Improving a minibinder against a HugZ family protein

The target is a bacterial protein of the HugZ family, with this sequence: MENTVAKTDTGDDFSSVQSQLAGLLSSRQSLVFSTCDAQGLSELGVAPFVYDEGDFAVLLSNLAPHTQHLLHSPHIQVMLLEDEAETRQPYARVRMSVSCAAQRLARSEARSDAVFELMQARFGSIVPLLRDLDDFHVFILTPKYGRFIAGFGKAYRLEGVSVVEHLRG

The binder is an 81-residue minibinder that starts as: SEEIKELLVKRYKQIISLAKKSEDPEKLIDSLKEALSVQPEYSEVNIKFLDALKEYFKAGKGNKSEEEHEKFIRDFLDKNL

Predicted starting complex, target first:
């Protein structure tokens, strides 16, 4: 994975597409995610999130099957979608999907406190209510590889959330 | 399952503890109802519990022992879970 993401040695300039992806990131308040149990059975979920230091951060309850999946297998798919009302053609709906590594933060970690404060600033008074319940944990979801669809013929490969290749086909 | 019941017992003990410390237990319970109503896992059981807990506090039972609180929780869950 390269740390320099705005241009490649091939001369491709992805700055416009990268800005579109950043707009999707900044405009979404919740993400769709998928986890799998040890038998390969999947679960979908929706979680409010903040994007912080290159990671997604969410609050998940231990009562949820997807949370139990992540404790045993720390791999999670994350999807962000434009609203269906904004979509002119459903087959070309603007979306990003990324494979992420998941890490549960201990409540004693400074980053856990920082994420709770970001979540509270963004989502309000529900956050401290959930924070007071021990079964809720901060999970850090670190993007590794993915795809961004910006329309027909506009599919791109991601490293992290950086556009690195136009997928022509 | 028995694992889910024990997680709910733990959650409900924490809620009672929060309500005991609150200046307005009924308002706290109502706020938790809103917050947990949008959490799909066991939302119906959580809402029923919080309704029962509000009546428990209205009856002055919030000052009972931890053993009595746990009995209340377990009796509730045996009936509703």
């Amino acid at each position: 994975m390269e740390n320099t993401v705005a241009k490649t040695d091939t001369g491709d300039d992805f700055s416009s597409v990268q800005s579109q992806l950043a707009g999707l990131l900044s405009s979404r308040q919740s993400l769709v995610f998928s986890t799998c149990d040890a038998q390969g059975l999947s679960e979908l979920g929706v979680a409010p999130f903040v994007y912080d230091e290159g990671d997604f951060a969410v609050l998940l309850s231990n009562l949820a099957p997807h949370t139990q999946h992540l404790l045993h297998s720390p791999h999670i798919q994350v999807m962000l979608l434009e609203d269906e009302a904004e979509t002119r053609q459903p087959y070309a709906r603007v979306r990003m999907s990324v494979s992420c590594a998941a890490q549960r933060l201990a409540r004693s970690e400074a980053r856990s406190d920082a994420v709770f404060e970001l979540m509270q600033a963004r989502f309000g008074s529900i956050v401290p209510l959930l924070r007071d319940l021990d079964d809720f944990h901060v999970f850090i979801l670190t993007p590794k590889y993915g795809r961004f669809i910006a329309g027909f013929g506009k599919a791109y490969r991601l490293e992290g959330v950086s556009v690195v290749e136009h997928l022509r086909g | 399952s028995e694992e889910i019941k024990e997680l709910l017992v733990k959650r409900y003990k924490q809620i009672i503890s929060l309500a005991k410390k609150s200046e307005d237990p009924e308002k706290l319970i109502d706020s938790l109802k809103e917050a947990l109503s949008v959490q799909p896992e066991y939302s119906e059981v959580n809402i029923k519990f919080l309704d029962a807990l509000k009546e428990y506090f209205k009856a002055g039972k919030g000052n009972k022992s931890e053993e009595e609180h746990e009995k209340f929780i377990r009796d509730f869950l045996d009936k509703n879970l």

The site spans two stretches of the target, S61 to H66 and I126 to F136, which mix hydrophobic side chains with polar and acidic ones. The binder faces it with its first two helices and a loop. Every structure and effect described here rests on a computed prediction of the interface, not on measurement.

Q: S to A at position 31 changes a helix 2 serine that rests on target L129. How is this mutant predicted to fare against the starting design?

A: About equally, so the starting design remains the running best. Alanine also rests on target L129, suggesting that the hydroxyl adds little.

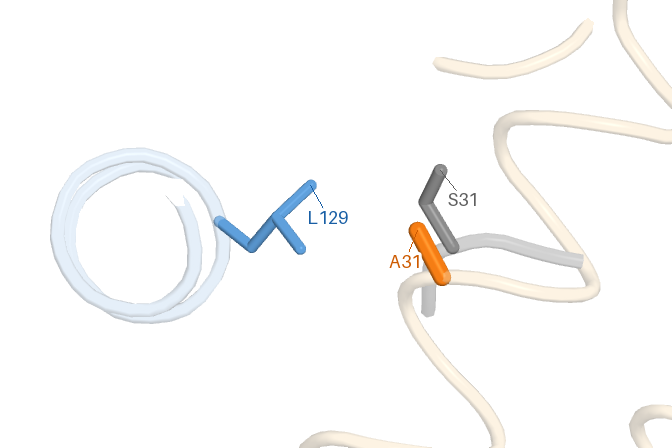
S to A at position 31 beside target L129, with the old side chain gray, the new one orange and the target's residues blue. Each close-up shows one of several predicted models, with close polar atoms joined by dashes; the text counts only contacts that most of the models share.

Q: A mutant combines L to Y at position 32 with Y to H at position 42. The helix 2 leucine lies against target L129, and the loop tyrosine grazes target L63. How does the pair alter predicted recognition?

A: Recognition improves, and both substitutions are carried forward. Binder Y32 contacts target L129 and L133 and hydrogen bonds to the L129 backbone, while binder H42 settles against target L63. Binder K10 also gains a salt bridge to target D134, and binder R11 meets target L133. Fuller packing probably helps, but this mutant cannot divide the credit.

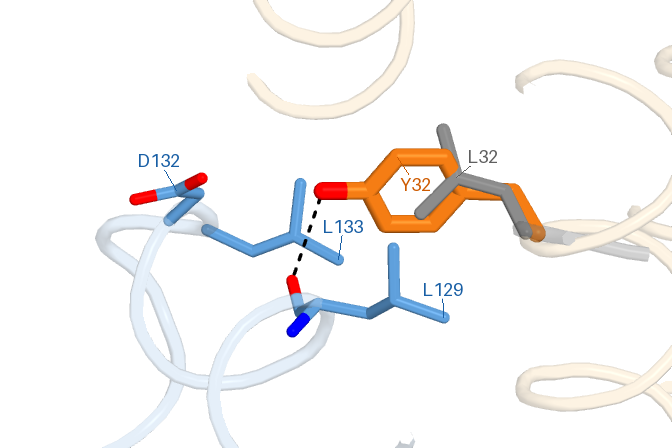
L to Y at position 32, with target L129, D132 and L133.

Q: Y to I at position 32 replaces the tyrosine that spans target L129 and L133 and bonds to the L129 backbone. Is it positive, negative or null for predicted affinity?

A: Negative, most likely, so tyrosine stays. Isoleucine only brushes target L129, and the salt bridge from binder K10 to target D134 disappears. Since binder H42 is retained, the comparison isolates position 32, where reach and a hydrogen-bonding tip seem to matter beyond hydrophobicity alone.

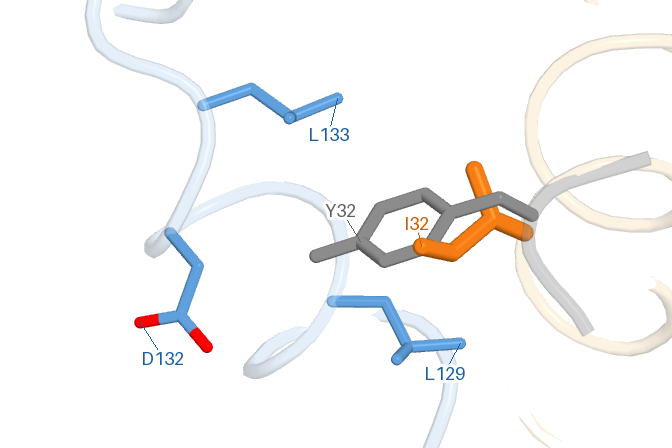
Y to I at position 32, with target L129, D132 and L133.

Q: K to R at position 10 comes with R to N at position 11, both in helix 1. Binder K10 pairs with target D134, while binder R11 hydrogen bonds to target S61, touches L133 and forms a salt bridge with D135. True or false: predicted binding weakens.

A: True, and greatly, so neither is kept. The mutant has no reliable placement on the target. Asparagine lacks arginine's length and charge, a plausible cause, although the change at position 10 may contribute.

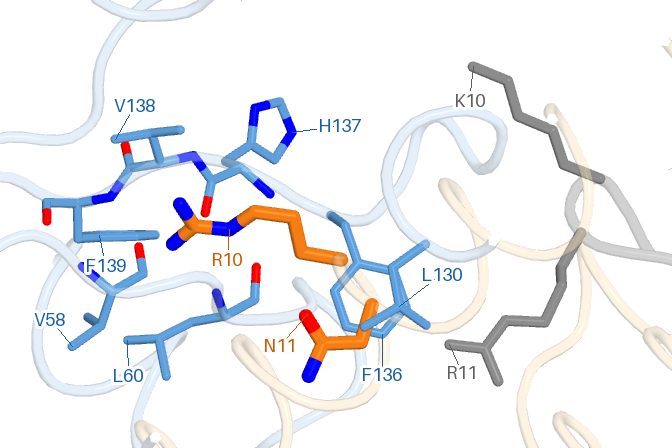
K to R at position 10 and R to N at position 11, laid onto the earlier design's pose, with target residues including L60, F136 and H137.

Q: Q to N at position 14 shortens a helix 1 side chain that touches target L133 and D134, hydrogen bonding to both the backbone and side chain of D134. Any predicted binding penalty?

A: None; it is a bonus, and this mutant becomes the running best. Asparagine keeps the target L133 contact and the D134 backbone bond. The bond to that aspartate's side chain goes, as does its salt bridge with binder K10. The shorter amide may fit more comfortably, but the contacts do not explain the gain.

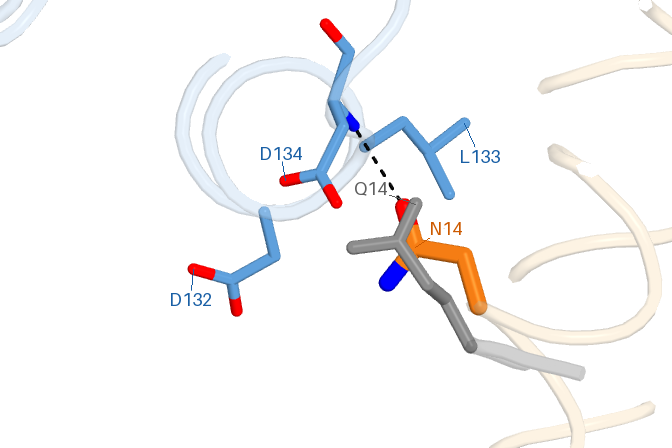
Q to N at position 14, with target D132, L133 and D134.

Q: R to A at position 11 removes the arginine that now touches target L63 while bonding to S61 and D135. How is this mutant expected to fare against the running best?

A: Far worse, and arginine stays. No dependable bound arrangement emerges. With only this position changed, the likely cause is the loss of a long, positive side chain that links both stretches of the site.

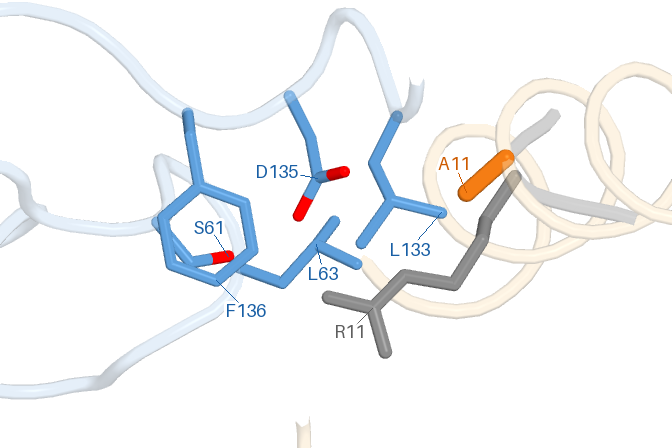
R to A at position 11, with target S61, L63, L133, D135 and F136.

Q: N to V at position 14 accompanies L to E at position 18. The asparagine touches target L133 and bonds to the D134 backbone, and the helix 1 leucine leans on target D132. What happens to modelled recognition?

A: It worsens sharply, and both are dropped. Valine still touches target L133 but cannot make the backbone bond, and glutamate puts a negative charge near target D132. Binder Y32 also trades its bond to the target L129 backbone for one to D132. Repulsion and lost backbone bonds could both be responsible.

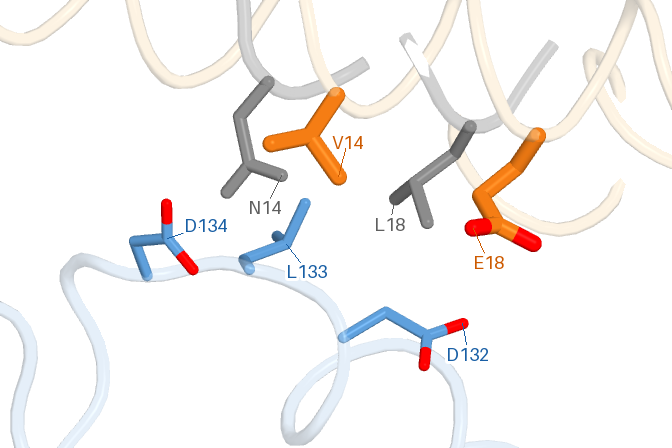
N to V at position 14 and L to E at position 18, with target D132, L133 and D134.

Q: R to Y at position 11 puts an aromatic ring in place of the arginine that engages target S61, L63 and D135. Is it positive, negative or null for computed affinity?

A: Strongly negative, most likely, so the running best stands. The prediction finds no convincing way to seat this mutant. Bulk and a hydroxyl apparently cannot replace arginine, and the alanine, asparagine and tyrosine mutants all lack its positive charge opposite target D135.

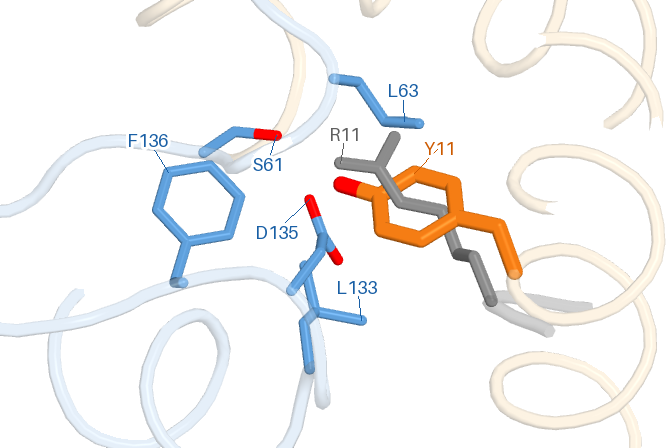
R to Y at position 11, with target S61, L63, L133, D135 and F136.

Q: I to L at position 4 reshapes a helix 1 residue that grazes target L63. True or false: the mutant is a weaker binder in the prediction.

A: False; predicted binding barely shifts, and isoleucine stays. Leucine makes the same glancing contact, so this position probably lies at the fringe of the interface.

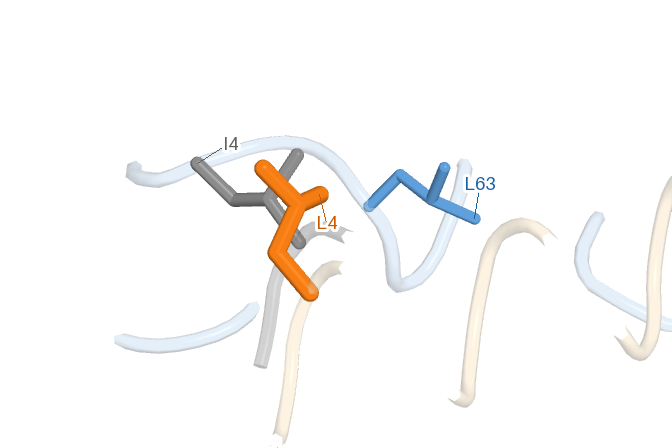
I to L at position 4, with target L63.

Q: Q to I at position 39 replaces a loop glutamine that only skims target F136 in the running best. Any expected binding penalty?

A: None, and no bonus either, so glutamine remains. Isoleucine sits more fully against target F136, but that added contact appears to count for little.

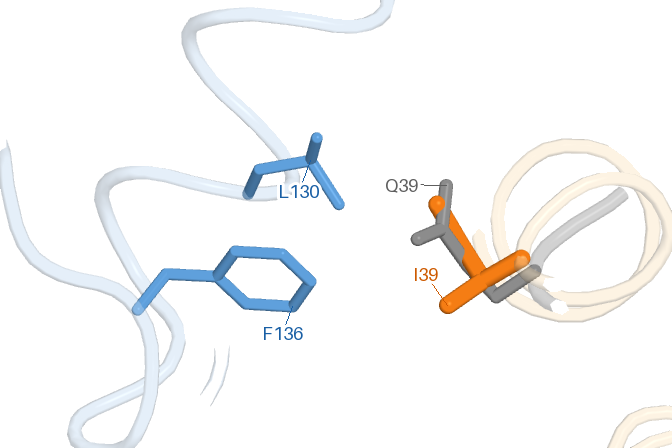
Q to I at position 39, with target L130 and F136.

Q: E to D at position 2 shortens a helix 1 residue with no lasting target contact. How does the modelled mutant compare with the running best?

A: It fares about equally and is not kept. Aspartate also makes no regular contact and preserves the charge, which probably explains the result.

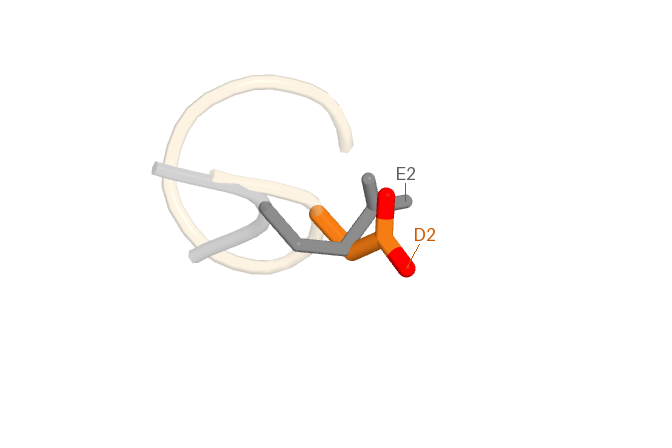
E to D at position 2, with no target residue near enough to draw.

Q: L to K at position 7 is paired with N to L at position 14. The helix 1 leucine rests on target L63, and the asparagine meets target L133 and the D134 backbone. How does predicted recognition change?

A: It worsens, and neither is carried forward. Lysine keeps the target L63 contact and bonds to the N62 backbone. The new leucine touches target L133 and D134 without a hydrogen bond, while binder K10 regains its salt bridge. Losing the backbone bond at position 14 may hurt, as with valine, but neither mutant isolates that loss.

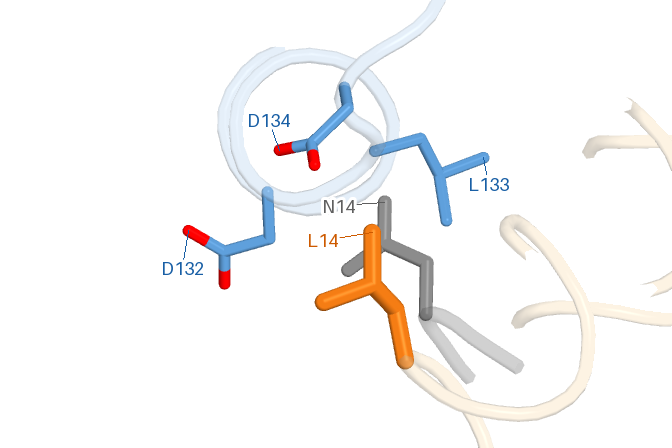
N to L at position 14, with target D132, L133 and D134.

Q: S to E at position 31 adds length and charge where serine touches target L129. Is it positive, negative or null for predicted affinity?

A: Null, most likely, and serine stays. Glutamate keeps the contact, just as alanine does, so the position seems tolerant of both size and charge.

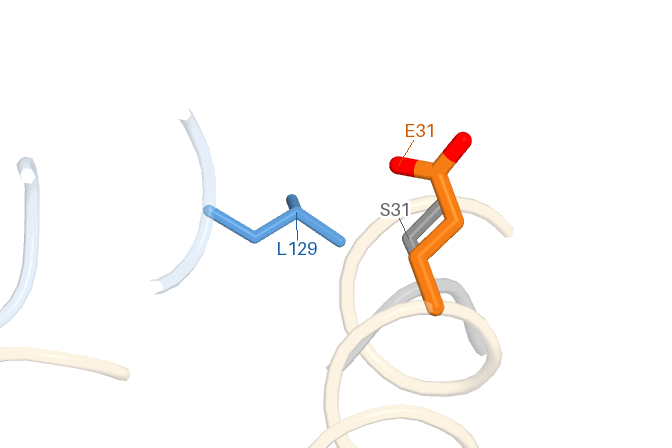
S to E at position 31, with target L129.

Q: S to D at position 17 changes a helix 1 serine that makes no consistent target contact. True or false: computed binding becomes weaker.

A: False; it hardly moves, and the running best stands. Aspartate does not engage the target either, so its charge is presumably far enough from the acidic loop.

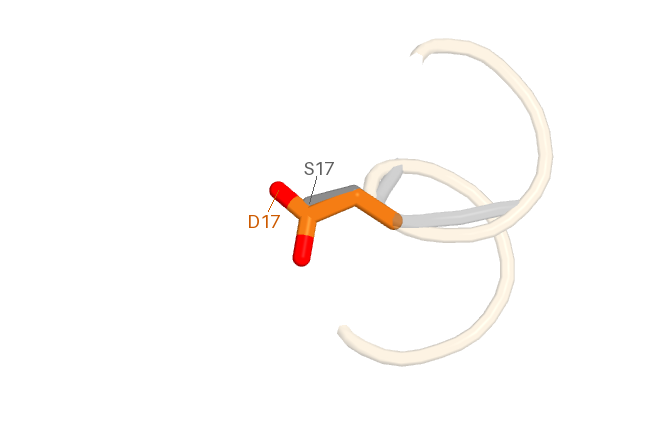
S to D at position 17, with no target residue near enough to draw.

Q: Y to G at position 32 comes with H to Y at position 42. Binder Y32 covers target L129 and L133 and bonds to the L129 backbone, while binder H42 lies against target L63. Any predicted binding penalty?

A: Yes, a large one, and both are discarded. Glycine has no stable contact, and tyrosine at position 42 scarcely reaches target L63. New contacts from binder A35 to target L129 and binder Q39 to target F136 do not compensate. Losing the ring at position 32 probably hurts, and glycine may loosen the helix, but the two substitutions are not separated here.

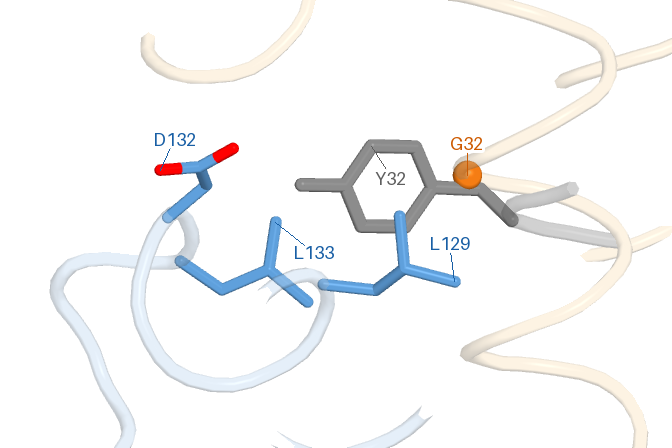
Y to G at position 32, with target L129, D132 and L133.

The overall best design carries Q to N at position 14, L to Y at position 32 and Y to H at position 42. It is predicted to fare far better than the start, with a confidently modelled interface. Its sequence is: SEEIKELLVKRYKNIISLAKKSEDPEKLIDSYKEALSVQPEHSEVNIKFLDALKEYFKAGKGNKSEEEHEKFIRDFLDKNL

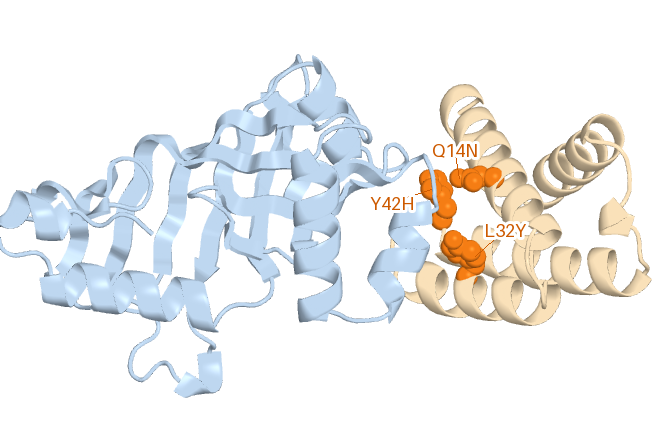
The final complex, with the target pale blue, the binder pale orange and the side chains that differ from the start as orange spheres.

The predictions favor a binder that grips both stretches of the site. At position 11, they favor arginine, which reaches target S61, L63 and D135. At position 14, they favor a short amide bonded to the target D134 backbone, and at position 32, a tyrosine that covers target L129 and L133 while bonding to the backbone. Binder L7, L8 and H42 surround target L63, and binder I15 and A35 touch target L133 and I126 respectively, though their separate contributions are untested.

Binder positions 2, 4, 17, 31 and 39 tolerate the substitutions tried without gaining from them. The predictions argue against replacing binder R11 or shrinking binder Y32. Less certainly, because the evidence comes from paired substitutions, they also disfavor a hydrophobic residue at position 14 and a negative charge at position 18, beside target D132.